# Designing a nanobody against a Legionella DUF2188 domain-containing protein

Target, the DUF2188 domain-containing protein: MNTNDYHVVPNNKIGGSDVKREQASRASRHFETQQKAIDAARKMSRRERTELFIHGMDGKILRRDSHGHDPVSSKG

Starting nanobody, numbered sequentially along the chain: QVQLVESGGGLVQPGRSLRLSCAASGYISRILFMAWYRQAPGKQRELVASILFNGETNYADSVKGRFTISRDNGKNTVYLQMNSLKPEDTAVYYCNVNGTDYWGQGTQVTVSS

Backbone model:
Amino acid sequence: MNTNDYHVVPNNKIGGSDVKREQASRASRHFETQQKAIDAARKMSRRERTELFIHGMDGKILRRDSHGHDPVSSKG
Amino acid sequence: QVQLVESGGGLVQPGRSLRLSCAASGYISRILFMAWYRQAPGKQRELVASILFNGETNYADSVKGRFTISRDNGKNTVYLQMNSLKPEDTAVYYCNVNGTDYWGQGTQVTVSS
């Protein structure tokens, strides 16, 4: 199981959303909108072949984008 | 195939405290989100509190300052410490893991003078 997946989490204090690593204790990136956070996280997740989880305002997982298996683009 | 067992409910007087527990079992490889919901008769199930993989919490406005969600990282267990209970907190409380459609039987909390 890849335990260092990417997460897009709403920032209820300043608005917008943050991109966070599941096991990182620092180094989150803030974006003014959820869509900007998703776009950035998707690129990182695809490059590193991880899952991407998108959270709602209450923290609930709304969506999971699977990039841990990239068979078409890897031709593998 | 996720099983959730809520416990800790009961009948208490206003102003008292209760601590709820939820044990999650079955095929759960990672717990990224845990939450407590409640449902009073004739009402929709509503979010009470949630906790993310990184420890960040969220609370319904009606319980902020009174309720505390926590989890035991060594066990698939989430807790809800409920202080300063009010009659409007009366409901069946349910836990949820990862936003799935799996629900347990819930635990009844009744706050009545």

All structures and outcomes here are computed rather than measured, so experiments might tell a different story.

## CDR1 and its neighbouring loops

Q: With the starting nanobody as the template, what does p.Leu32Glu do in CDR1?

A: Predicted affinity falls, and no reliable pose emerges. Leu32 lies against target His7, Glu22, Phe53 and Ile61. Glutamate probably suits this partly hydrophobic patch poorly and may repel Glu22.

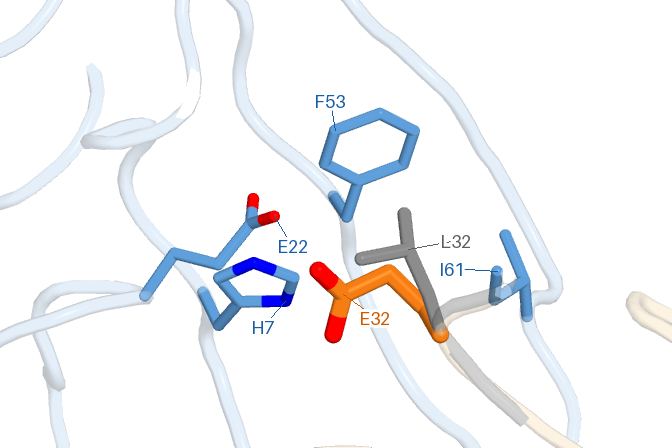
p.Leu32Glu overlaid on the template's pose near target His7, Glu22, Phe53 and Ile61, with the old side chain gray, the new orange and target residues blue. Throughout, dashed lines are the polar contacts of just the one model drawn; a bond that most other predictions lack is treated as absent in the text.

Q: What about p.Arg30Glu in CDR1 with p.Phe53Tyr in CDR2?

A: The variant is expected to be a weaker binder, its pose uncertain. Arg30 forms salt bridges with target Asp5 and Glu22, which glutamate would likely repel. The nanobody's Phe53 rests on target His7 and Glu22, and its change may also contribute.

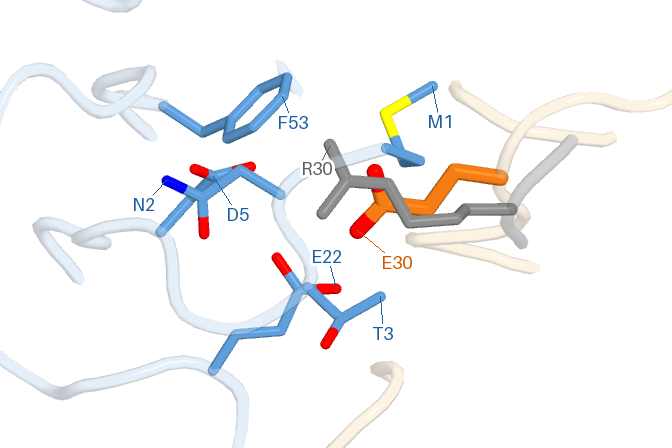
p.Arg30Glu overlaid on the template's pose near target Asp5 and Glu22.

Q: How does p.Arg30His fare with p.Glu56Trp in CDR2?

A: The modelled interface deteriorates, leaving no dependable pose. Histidine is shorter than arginine and mostly neutral, while tryptophan cannot keep Glu56's salt bridge to target Lys20. Either loss could matter.

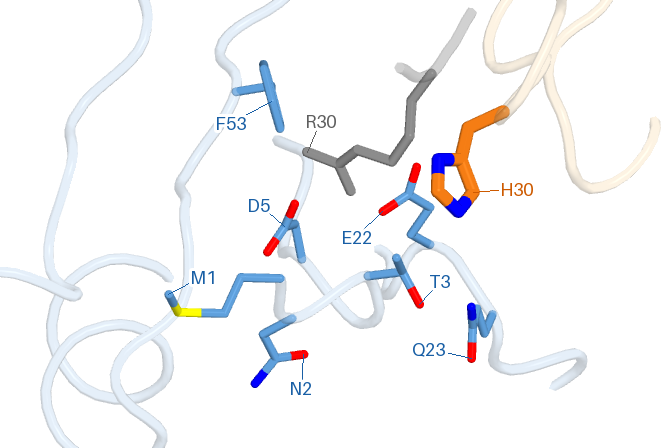
p.Arg30His near target Asp5 and Glu22.

Q: What follows from p.Arg30Lys and p.Phe33Gln, both in CDR1?

A: The pair is predicted to be harmful, and the pose is unresolved. Lysine keeps the charge but lacks arginine's forked tip. Glutamine removes the ring that covers target Gly59 and Lys60.

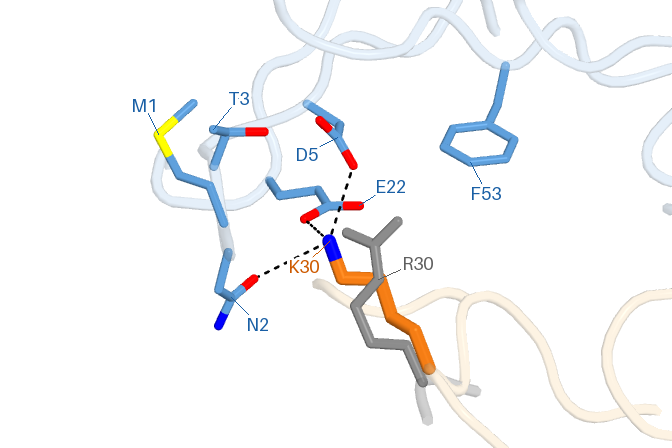
p.Arg30Lys near target Asp5 and Glu22.

Q: And p.Arg30Lys with p.Gly99Tyr in CDR3?

A: Predicted affinity drops, again without a trustworthy pose. Gly99 only grazes target Lys60, and tyrosine may be too bulky there. Lysine might instead be at fault, but it is never tested alone.

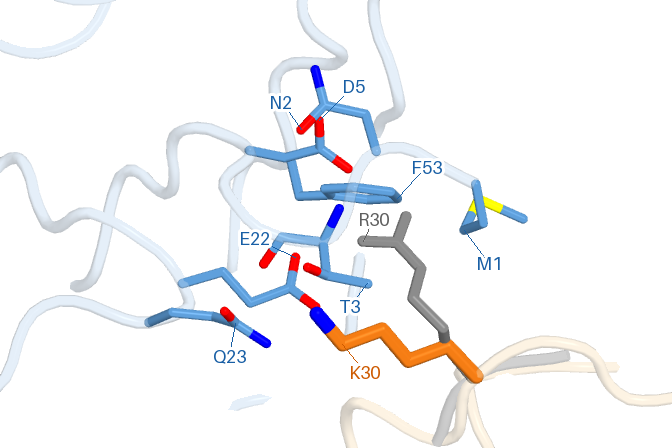
p.Arg30Lys overlaid on the template's pose near target Asp5 and Glu22.

Q: What happens with p.Arg30Val and p.Phe53Ser?

A: This combination is predicted to be damaging and cannot be placed reliably. Valine cannot form salt bridges, and serine offers little surface to target His7 and Glu22.

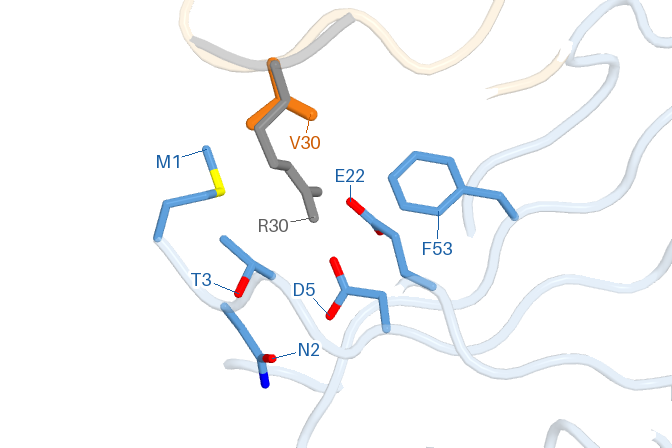
p.Arg30Val overlaid on the template's pose near target Asp5 and Glu22.

## CDR2 and CDR3

Q: What does p.Asn54Ser do in CDR2?

A: A weaker binder is expected, with no settled pose. Asn54 only brushes target Lys20, so the contacts do not explain this result.

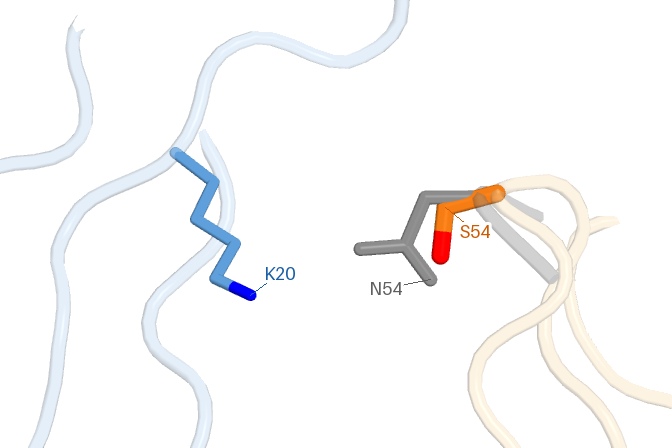
p.Asn54Ser overlaid on the template's pose near target Lys20.

Q: How does p.Gly99Ser in CDR3 fare?

A: Predicted affinity rises. Unlike glycine, Ser99 nestles against target Lys60 and Ile61 and hydrogen-bonds to Ile61's backbone. The nanobody's Arg30 also gains packing against target Glu22. A small polar side chain seems to suit this exposed backbone, and the variant becomes the template.

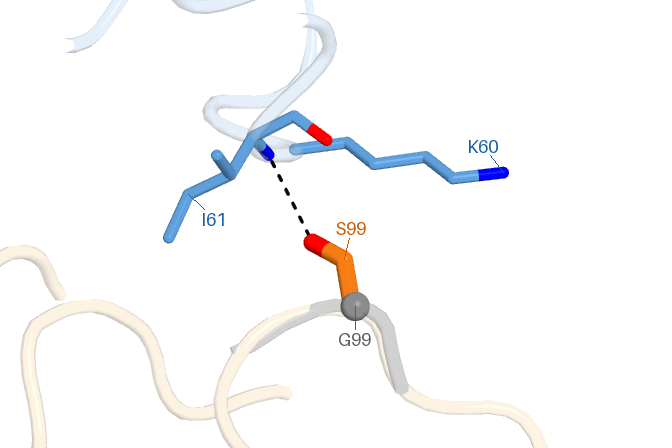
p.Gly99Ser near target Lys60 and Ile61.

## Across CDR1 and CDR2

Q: What comes of p.Leu32Ile in CDR1 with p.Ser50Asp in CDR2?

A: The modelled interface deteriorates sharply, and the pose is indeterminate. Isoleucine branches closer to the backbone and may fit leucine's patch badly. Ser50 hydrogen-bonds to the backbone of target Asp58, so aspartate could put two negative charges together.

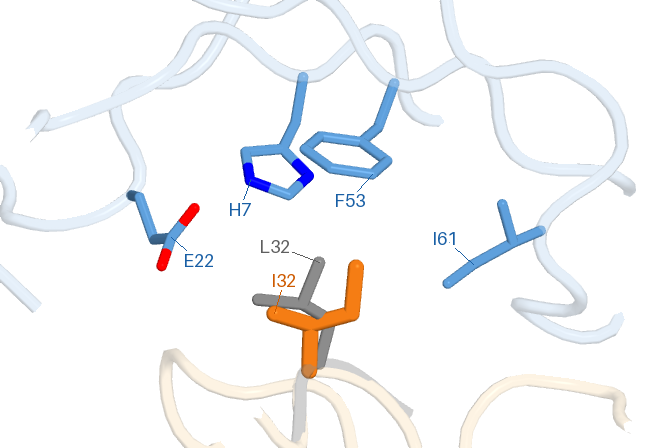
p.Leu32Ile overlaid on the template's pose near target His7, Glu22, Phe53 and Ile61.

Q: What about p.Ser29Asn in CDR1 with p.Asn54Gly?

A: The variant is expected to be a much weaker binder and has no credible pose. Ser29 makes no lasting contact and Asn54 hardly any, so contacts offer no explanation. Glycine might loosen the loop.

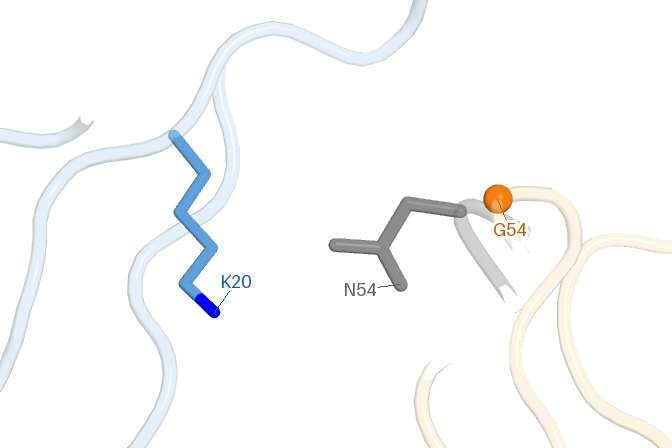
p.Asn54Gly overlaid on the template's pose near target Lys20.

Q: How does p.Phe33Arg turn out?

A: It is predicted to be highly damaging, with the pose left in doubt. In this template Phe33 covers target Gly59, Lys60 and Ile61. Arginine probably sacrifices that ring packing while bringing a positive charge toward Lys60.

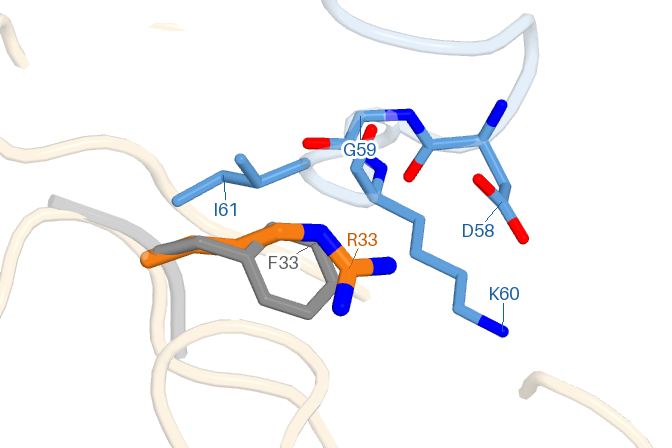
p.Phe33Arg overlaid on the template's pose near target Gly59, Lys60 and Ile61.

Q: What do p.Phe53Trp and p.Glu56Met do together in CDR2?

A: The modelled interface improves. Trp53 retains the packing against target His7 and Glu22 and adds a hydrogen bond to Glu22's backbone, plausibly through its ring NH. Met56 trades the salt bridge to target Lys20 for contact with Val9. Elsewhere, the nanobody's Asn58 meets target Asp58, while Ser99 stops packing against target Lys60. Both changes join the template, though this variant cannot divide the credit.

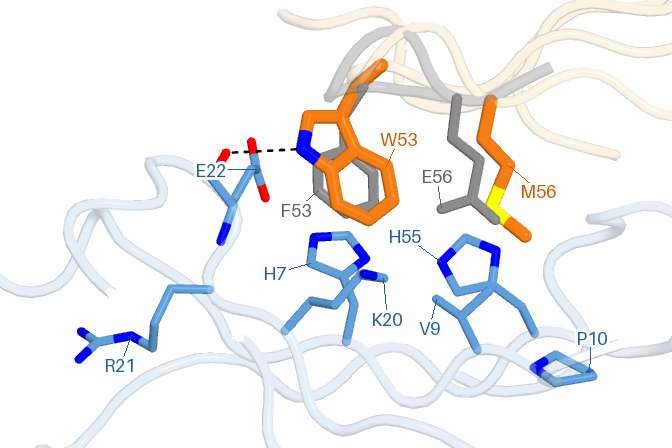
p.Phe53Trp and p.Glu56Met near target His7, Val9, Lys20 and Glu22.

Q: What is the effect of p.Phe33Tyr with p.Asn54Phe?

A: The pair is predicted to be advantageous. Tyr33 covers the same target residues as before, while Phe54 lies against target Val9 and Lys20, whose long stem can accommodate a ring. Trp53 now also reaches Lys20, Met56 shifts from target Val9 to Pro10, and Arg30 sits near the like-charged target Arg64. The added packing may explain the gain, but neither change is isolated. Both enter the template.

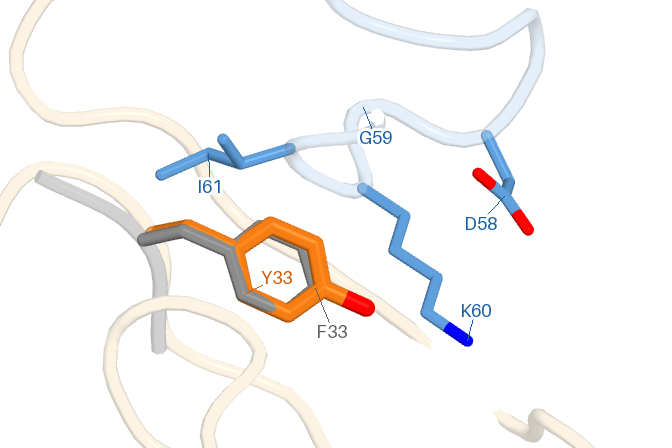
p.Phe33Tyr near target Gly59, Lys60 and Ile61.

## The rim and the centre of the site

Q: What does p.Thr100Asn do in CDR3?

A: It is predicted to be harmless, leaving the outcome about the same. Neither side chain makes lasting contact with the target, and the template keeps Thr100.

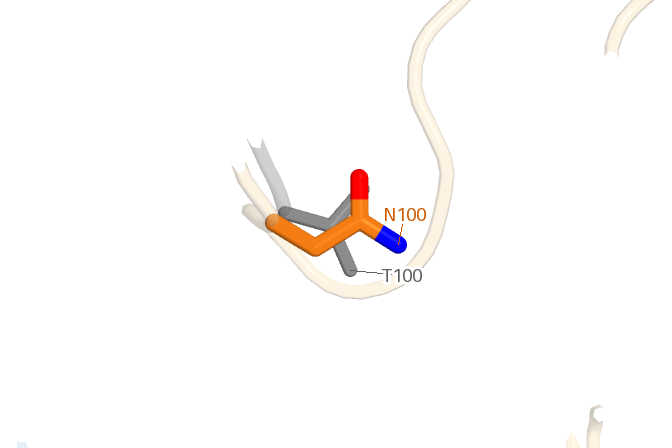
p.Thr100Asn, with no target residue close enough to draw.

Q: How do p.Tyr33His and p.Met56Val fare?

A: Predicted affinity falls. His33 still touches target Gly59 and Lys60 and gains a hydrogen bond to Asp58's backbone, but loses Ile61. The shorter Val56 loses target Pro10. The new bond apparently cannot offset the reduced packing.

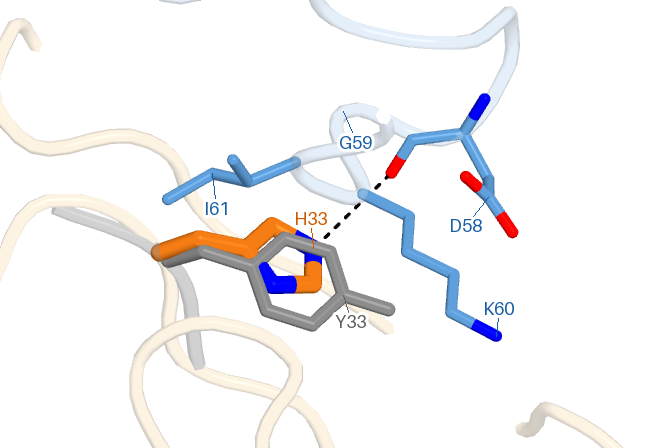
p.Tyr33His near target Asp58, Gly59, Lys60 and Ile61.

Q: What about p.Leu52Asp and p.Asn58Asp on the CDR2 side?

A: Predicted affinity falls steeply, and no convincing pose is found. The nanobody's Leu52 rests on target Gly59, and its Asn58 on target Asp58. The changes may bury one negative charge and set another against that target aspartate.

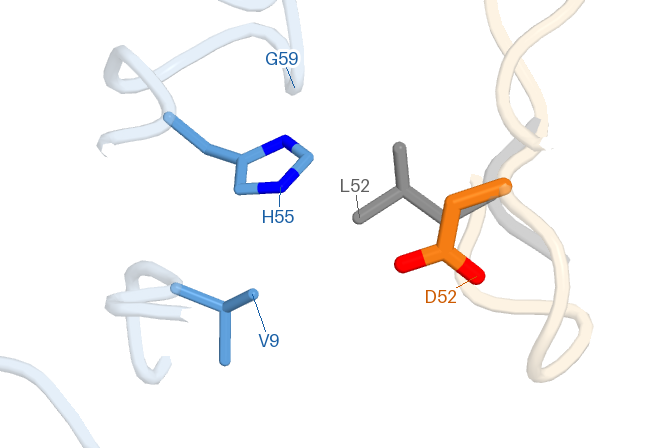
p.Leu52Asp overlaid on the template's pose near target Val9, His55 and Gly59.

Q: What follows from p.Arg30Asn with p.Phe54Tyr?

A: The variant is expected to be a weaker binder. Asn30 hydrogen-bonds to target Glu22 and avoids the like charge of Arg64, but gives up both salt bridges. Tyr54 keeps the contacts with target Val9 and Lys20, making position 30 the likelier, though unproven, cause.

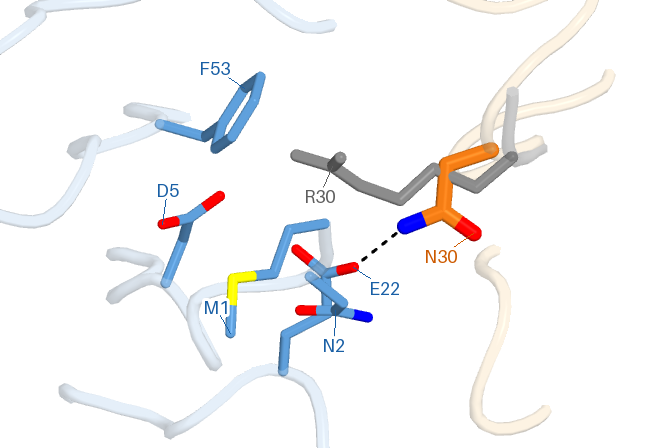
p.Arg30Asn near target Asp5 and Glu22.

Q: How does p.Leu32Tyr fare with p.Phe54Pro?

A: The pair is predicted to be very harmful, and the pose is unclear. Tyrosine may overfill leucine's place among target His7, Glu22, Phe53 and Ile61. Proline removes the aromatic ring beside target Val9 and Lys20 and could distort CDR2.

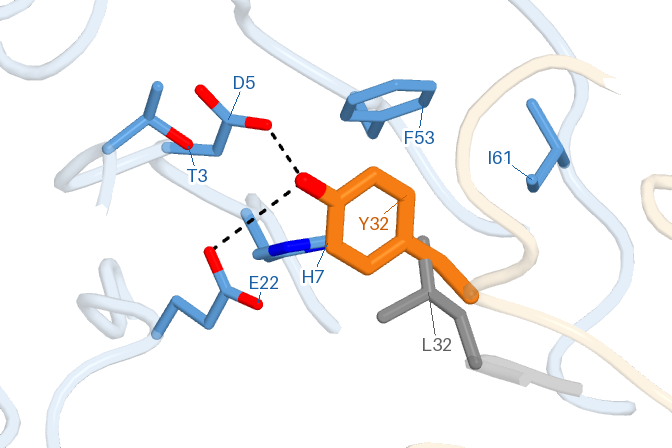
p.Leu32Tyr near target His7, Glu22, Phe53 and Ile61.

Q: What does p.Trp53Phe do on its own?

A: The modelled interface deteriorates greatly. Phenylalanine still meets target His7 and Glu22, but loses Lys20 and the bond to Glu22's backbone. Leu32 also loses target Ile61, and Met56 slips from target Pro10 back to Val9. This single change shows how much the template depends on tryptophan, probably for both its size and its NH.

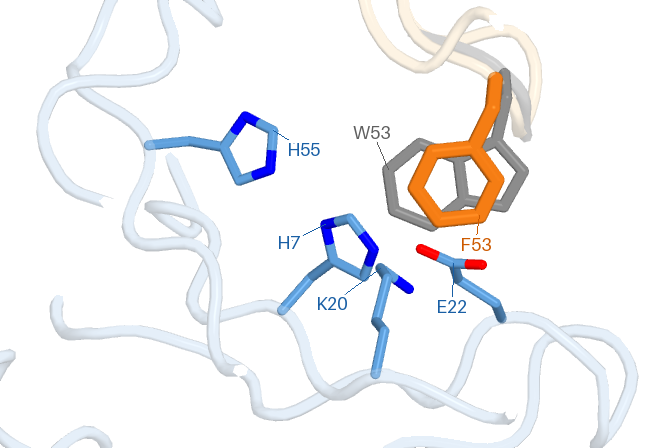
p.Trp53Phe near target His7, Lys20 and Glu22.

## What the target wants

The best design carries p.Phe33Tyr, p.Phe53Trp, p.Asn54Phe, p.Glu56Met and p.Gly99Ser. It is expected to be a far stronger binder than the start, although its modelled interface is only moderately certain.

Final nanobody: QVQLVESGGGLVQPGRSLRLSCAASGYISRILYMAWYRQAPGKQRELVASILWFGMTNYADSVKGRFTISRDNGKNTVYLQMNSLKPEDTAVYYCNVNSTDYWGQGTQVTVSS

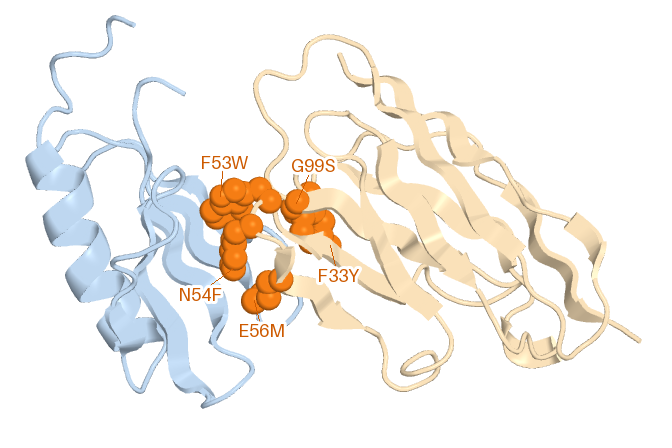
The final complex, with the target pale blue, the nanobody pale orange and the changed side chains as orange spheres.

The predictions favor tryptophan at nanobody position 53, spanning target His7, Lys20 and Glu22, and a small hydrogen-bonding serine at 99 beside target Ile61's backbone. They also favor leucine at 32 on the patch around target Phe53, and a six-membered aromatic ring at 33 over target Gly59 to Ile61.

With less certainty, because these positions are supported only by paired changes, they favor Arg30 facing target Asp5 and Glu22, and hydrophobic Phe54 and Met56 beside target Val9, Pro10 and Lys20. Uncharged Ser50, Leu52 and Asn58 appear to suit target Asp58 and Gly59.

The predictions argue against glutamate at nanobody position 32, arginine at 33 and a smaller ring at 53, and more tentatively against acidic side chains near target Asp58 or any replacement of Arg30.